The target is a lipoyl-binding domain-containing protein from Bacilli.

Target sequence: MSEETLWVKEVSEGKKVGLTSTAQDDLGSITFAMLPKVGKEVIAGEPVVELEAEKAVVEYDSPVSGVVVSINEAAEKNPKLLDEKDAWLYIVK

Starting minibinder sequence: SRERERLIREAARRIIALSKPGPLNLDIRRAVLRALGLLRGASDDEEHDLLRAVFRAILEERAQ

Folding the sequences together gives this model.
């Protein structure tokens, strides 16, 4: 289930979505990430992020629906940031 | 269209061939799509959708 790969946290900007430690362990070091666009609507259960990593190449489904208000732009430039403890990806409202 | 689908598959093959030292970043992938004419007249939303379509073609190509 997506709960084991992506976490969701309520923040003042909306619902923040990031990689769980389980997902990080399954993937290994992340070398490519493509995040949704700000302003685009995402739908729970539909693909939202594309990742390439040492152990796998995956497309993860969004755990939530909403309009993307923020993305982790630094992680698109430097995917190794998604190996860190706070591996957030996007925020929806 | 069949031509657009053919170009998406060609983009995927080029990206795979160029990724031998490691995955190409998003900017380089855009440049491949631009060189094939896929981004001509594309909106930001269309560009993003094309990059995702190419990612899926890469997955399909690697599964062969």
């Amino acid at each position: 289930m997506s709960e084991e790969t992506l976490w969701v946290k309520e923040v003042s900007e909306g619902k923040k979505v990031g990689l769980t430690s389980t997902a990080q362990d399954d993937l290994g070091s992340i070398t490519f990430a493509m995040l949704p666009k700000v302003g685009k609507e995402v739908i729970a259960g539909e693909p939202v992020v594309e990742l390439e990593a040492e152990k796998a190449v995956v497309e993860y489904d969004s755990p939530v629906s909403g309009v993307v208000v923020s993305i982790n732009e630094a992680a698109e430039k430097n995917p190794k940031l998604l190996d860190e403890k706070d591996a957030w990806l996007y925020i929806v409202k | 269209s069949r031509e657009r689908e053919r170009l998406i598959r060609e983009a995927a093959r080029r990206i795979i061939a160029l990724s031998k030292p490691g995955p190409l970043n998003l900017d380089i992938r855009r440049a491949v799509l631009r060189a094939l004419g896929l981004l001509r007249g594309a909106s930001d939303d269309e560009e993003h959708d094309l990059l995702r379509a190419v990612f899926r073609a890469i997955l399909e190509e690697r599964a062969q």

All structures and binding outcomes described here come from computation, not experiment.

In step 1, the binder carrying R52I and F55Y is predicted to attach less firmly than the starting design, which remains the incumbent. Both positions lie in helix 3. Arg52 forms salt bridges with target Glu50 and Glu59, hydrogen-bonds to the backbone of target Pro47 and rests against target Met34. Phe55 covers a strand surface that includes target Phe32 and Val57. Isoleucine cannot make the polar contacts and tyrosine adds a hydroxyl to be accommodated, but the variant cannot be placed reliably, and either mutation could be responsible.

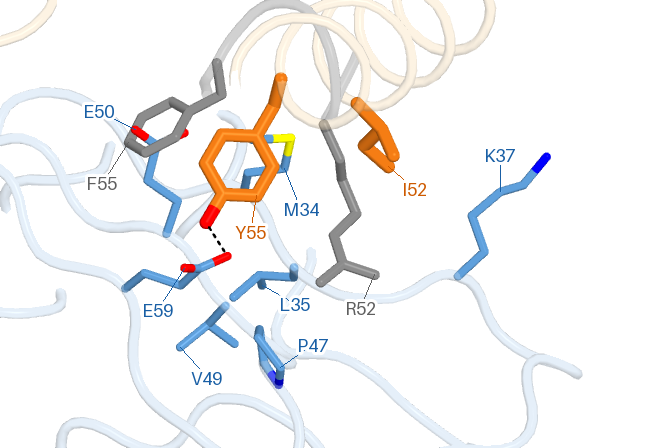
R52I and F55Y near target Met34, Pro47, Glu50 and Glu59, with old side chains gray, new ones orange and target residues blue. Throughout, dashed lines are the polar contacts of just the one model drawn; the text goes by what most predictions agree on, which may be fewer bonds.

Step 2 models I15V with L59A, and the pair appears to impair binding. Ile15, in helix 1, has no persistent target contact, whereas Leu59, in helix 3, lies against target Val57. Both mutations remove hydrophobic bulk, but the binding geometry is uncertain and their effects cannot be separated here. The pair is dropped.

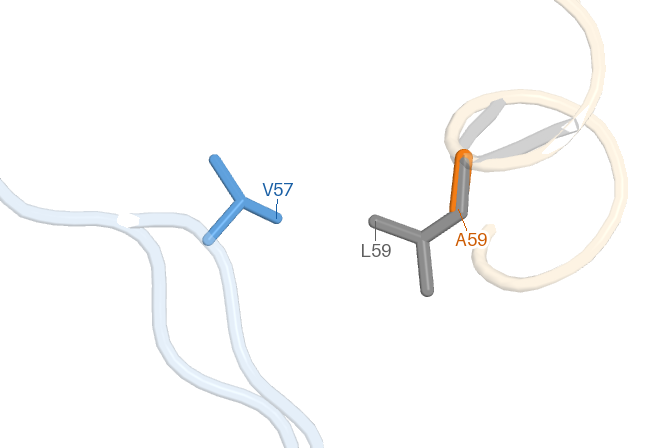
L59A beside target Val57, with the variant superimposed on the earlier pose.

In step 3, R30K with L59A is likely beneficial for binding relative to the incumbent, and both are carried forward. Position 30, in helix 2, makes no lasting target contact as either residue, and Ala59 only grazes target Val57. Binder His48 also loses its hydrogen bond to the backbone of target Leu35, and binder Arg52 leaves target Met34. These contacts do not explain the gain, although they indicate that a large side chain at position 59 is dispensable in this background.

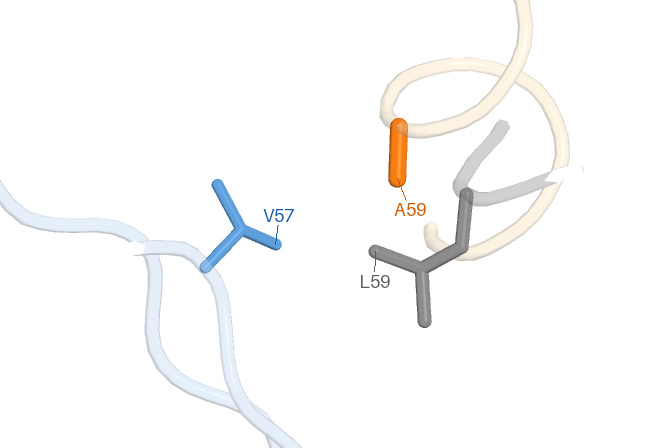
L59A beside target Val57.

With D27K and L51K installed in step 4, the design is expected to prove a far inferior binder. In the incumbent, Asp27 of helix 2 forms a salt bridge with target Lys77, and Leu51 of helix 3 sits against target Met34. The variant has no dependable bound model. One new lysine would plausibly face a like charge, while the other would bring a charge into a hydrophobic contact.

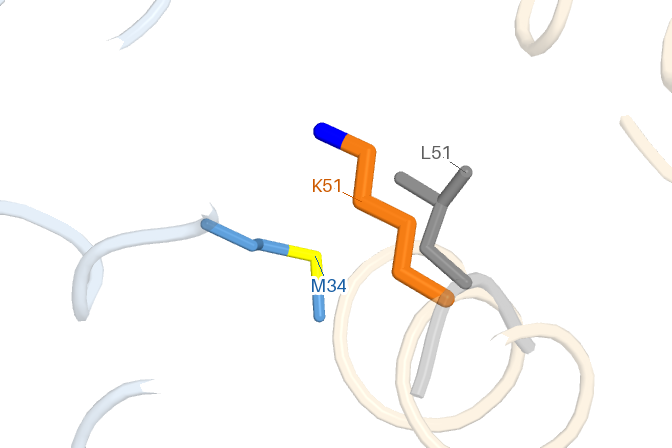
L51K beside target Met34, with the variant superimposed on the earlier pose.

Carrying H48F in step 5, the binder is predicted to hold the target less firmly. His48, in helix 3, touches target Met34. Phenylalanine keeps that contact and extends along the target loop at Leu35, Pro36 and Lys37. Binder Asp45 also gains a salt bridge to target Lys37, and binder Arg52 returns to target Met34. The added contacts leave the decline unexplained, and His48 is retained.

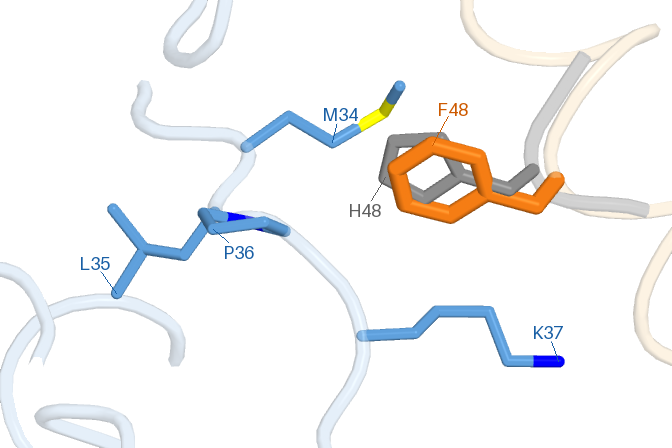
H48F with target Met34, Leu35, Pro36 and Lys37.

The mutation modeled in step 6 is N25I, and it appears to impair binding severely. Asn25 lies in the binder loop before helix 2 and only brushes target Phe32, while the variant settles into no reliable position. So light a contact hardly accounts for the loss. The loop may need the polar amide or the backbone conformations that asparagine adopts more readily than branched isoleucine.

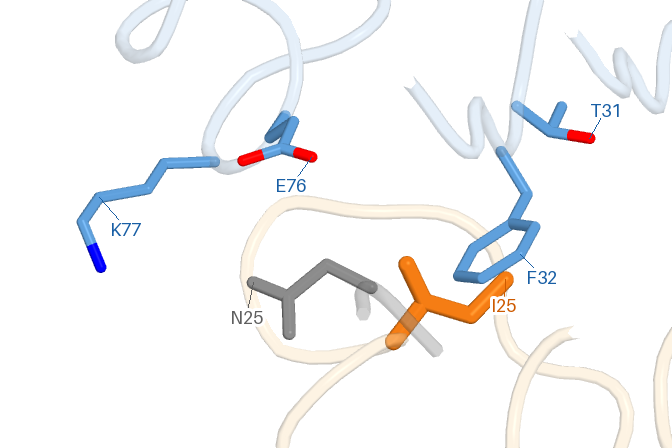
N25I with target Thr31, Phe32, Glu76 and Lys77.

F55L, in step 7, is predicted to be detrimental to binding relative to the incumbent. Binder Phe55 spans target Phe32, Glu50, Leu51, Glu52, Val57, Val58 and Glu59. Leucine stays on this patch but no longer reaches target Leu51, Val58 or Glu59, and binder Leu26 parts from target Met34. The binder's His48 and Arg52 recover the contacts lost in step 3, apparently without compensating. A broad aromatic ring seems to suit this surface better than a smaller aliphatic group.

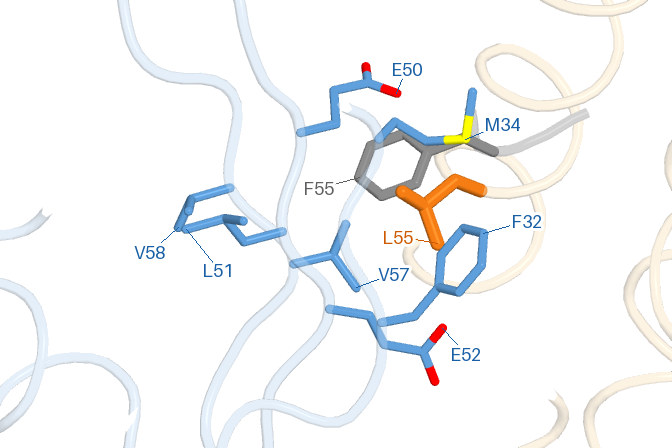
F55L with target residues including Phe32, Glu50, Glu52 and Val57.

With F55N installed in step 8, the design is expected to be an inferior binder. Asparagine touches target Phe32 and hydrogen-bonds to target Glu50, but gives up the rest of the ring's footprint. Binder Arg52 loses its packing and salt bridge with target Glu50, and binder Pro23 leaves target Thr31, although binder Asn25 now meets target Lys77. The new hydrogen bond is probably a poor exchange, and Phe55 stays.

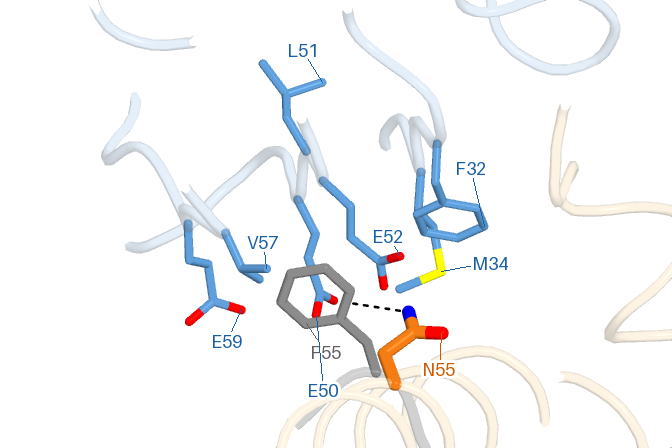
F55N with target residues including Phe32, Glu50, Glu52 and Glu59.

Carrying D27G in step 9, the binder is predicted to attach far less firmly. Glycine removes the carboxylate that pairs with target Lys77, and no trustworthy bound arrangement emerges. Together with step 4, this single mutation suggests that the salt bridge matters, although glycine may also destabilize helix 2.

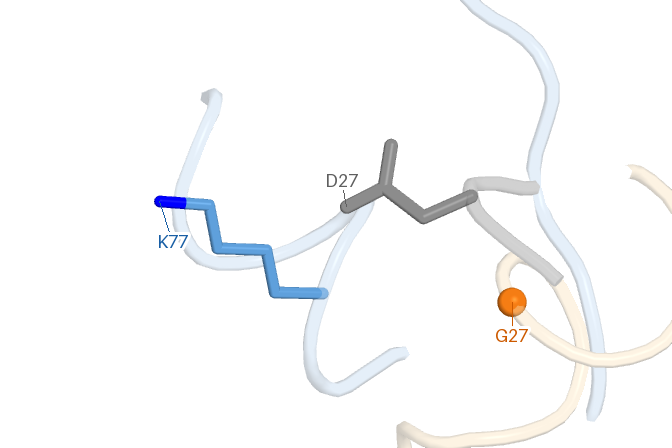
D27G beside target Lys77.

Step 10 models D44E with H48Q, both in helix 3, and the combination appears to weaken binding. Asp44 has no regular target partner, and Glu44 only skims target Lys37. Gln48 trades the histidine's contact with target Met34 for packing against target Lys37 and a hydrogen bond to the backbone of target Leu35. As in step 5, more contact with this loop brings no predicted benefit, and the incumbent stands.

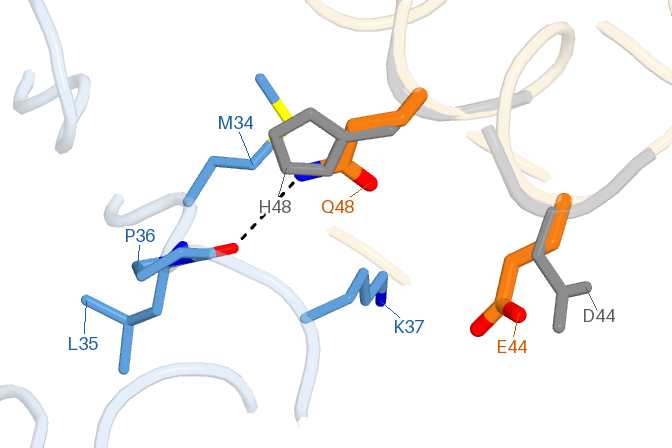
D44E and H48Q with target Met34, Leu35, Pro36 and Lys37.

In step 11, P23Q with R56Y is computed to be detrimental to binding. In the incumbent, loop residue Pro23 rests on target Thr31, and Arg56 of helix 3 forms a salt bridge with target Glu59. The variant docks differently, with Gln23 lacking a stable contact and Tyr56 meeting target Lys40 and hydrogen-bonding to the backbone of target Val48. Losing either original contact could underlie the shift.

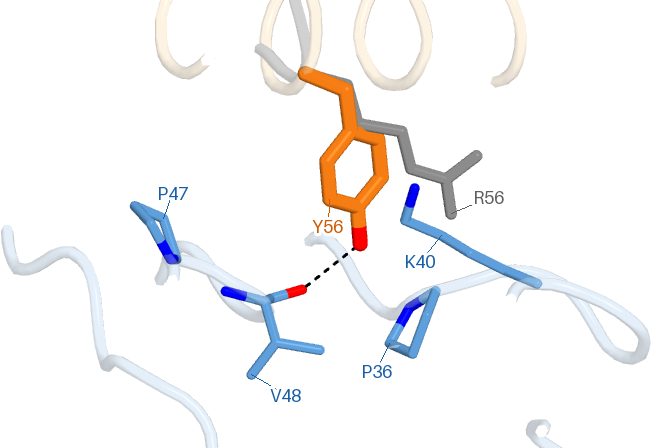
R56Y near target Pro36, Lys40, Pro47 and Val48, with the old binder superimposed on the new pose.

With L50R and E60R installed in step 12, the design is expected to prove a far superior binder, and it becomes the incumbent. Neither helix 3 position engages the target consistently before or after mutation, and the contact gained lies elsewhere, between binder Asn25 and target Lys77. The added positive charge may complement the acidic target at long range, but direct contacts do not explain so large a gain, and neither mutation can be credited alone.

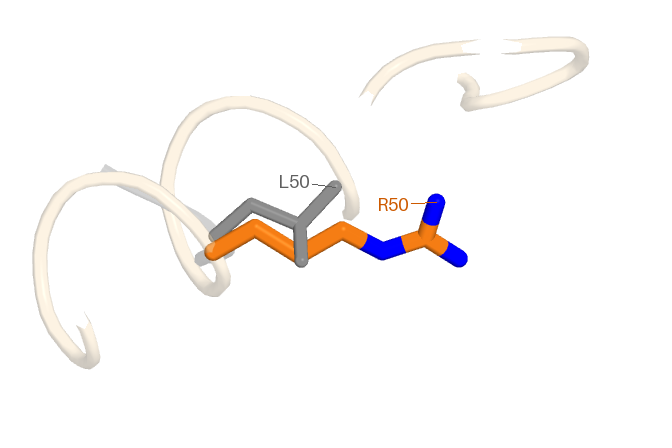
L50R, with no target residue close enough to draw.

Carrying D44T and F55V in step 13, the binder is predicted to attach much less firmly. In the current incumbent, Asp44 touches target Lys37, and Phe55 still covers the strands around target Phe32 and Val57. The variant's placement is unresolved. Valine is small and poorly suited to helices, and the result agrees with the other replacements of Phe55, though D44T may contribute.

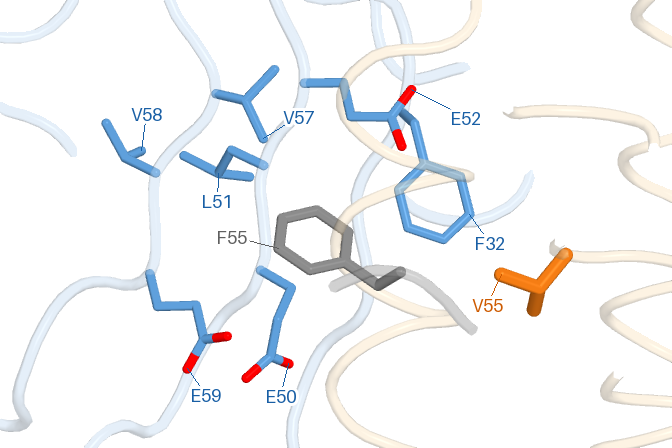
F55V near target Phe32, Glu50, Glu52 and Val57, with the variant superimposed on the earlier pose.

Step 14 models L26R with L51N, which together appear to impair binding greatly. Leu26, in helix 2, nestles against target Phe32, Met34 and Glu76, and binder Leu51 also contacts that methionine. No reliable complex is obtained for the variant, but charged and polar replacements would be expected to disrupt this largely hydrophobic cluster.

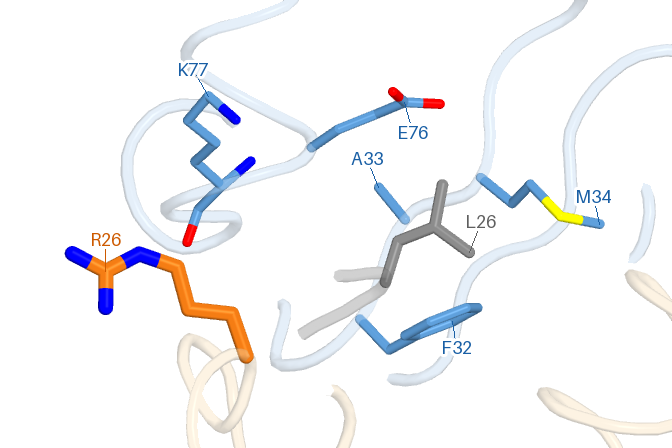
L26R near target Phe32, Met34, Glu76 and Lys77, with the variant superimposed on the earlier pose.

In step 15, R29H with D49E is predicted to be strongly detrimental to binding. Arg29, in helix 2, lies against target Phe32 and forms a salt bridge with target Glu52, whereas Asp49, in helix 3, has no sustained contact in the incumbent. The variant cannot be positioned with confidence. Histidine, shorter and mostly uncharged, is unlikely to fill both of the arginine's roles, although an effect of D49E is not excluded.

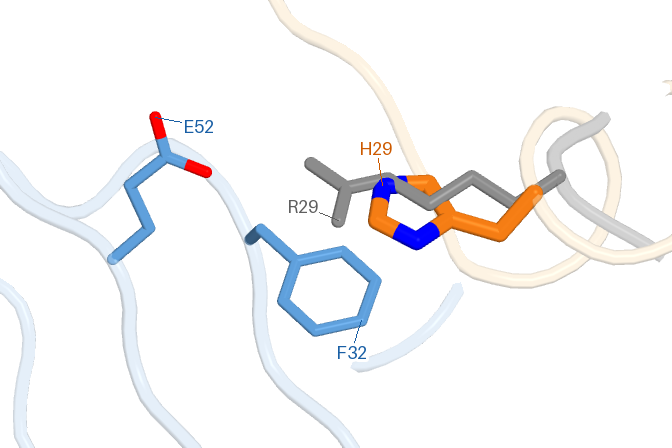
R29H with target Phe32 and Glu52.

With I28E installed in step 16, the design is expected to be a superior binder, and the mutation is kept. Position 28, in helix 2, has no persistent target contact as either isoleucine or glutamate, so the contacts offer no explanation. An indirect effect on the helix bearing Leu26, Asp27 and Arg29 is possible.

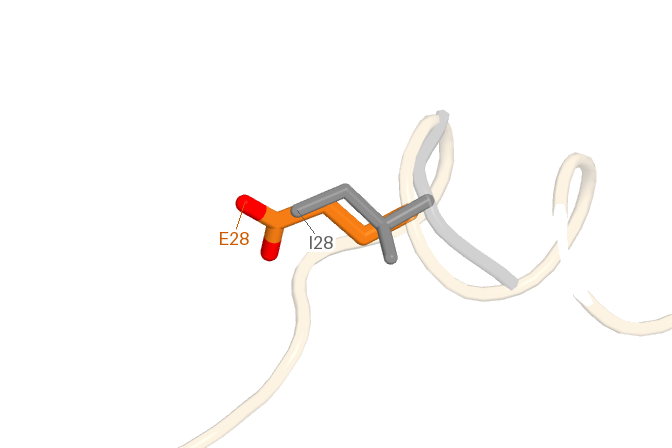
I28E, with no target residue close enough to draw.

The best design overall is that of step 16, which carries I28E, R30K, L50R, L59A and E60R. It is predicted to bind far better than the starting design, through a confidently modeled interface.

Final sequence: SRERERLIREAARRIIALSKPGPLNLDERKAVLRALGLLRGASDDEEHDRLRAVFRAIARERAQ

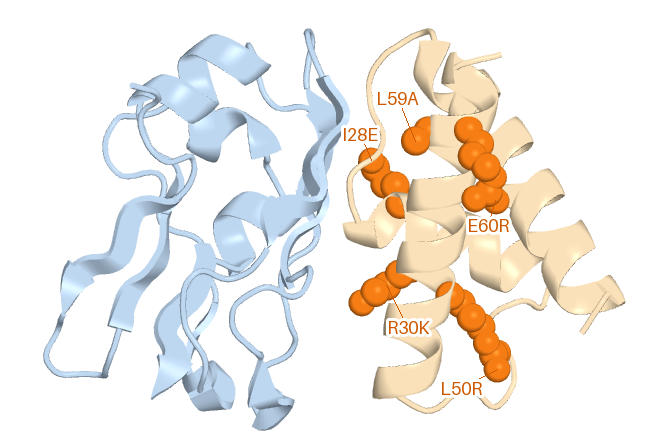
The final complex, with the target pale blue, the binder pale orange and side chains that differ from the start as orange spheres.

For this target, the predictions favor a hydrophobic center surrounded by complementary charges. The center calls for phenylalanine at binder position 55, spread across the strands around target Phe32 and Val57, and for nonpolar side chains such as leucine at binder positions 26 and 51, against target Met34. Around it, the binder's Asp27 pairs with target Lys77, its Asp45 with target Lys40, its Arg29 and Arg62 with target Glu52, its Arg52 with target Glu50, and its Arg56 with target Glu59. Single mutations support keeping the binder's Asn25, Asp27, His48 and Phe55, while support for the other positions, including Pro23, rests on paired mutations or modeled contacts alone.

The predictions disfavor shrinking the ring at position 55, making the central leucines polar, removing salt-bridge partners, and replacing His48 to reach the target loop around Lys37. They favor preserving the central contacts while varying peripheral positions, where two of the three successful steps include the exchange of a hydrophobic residue for a charged one.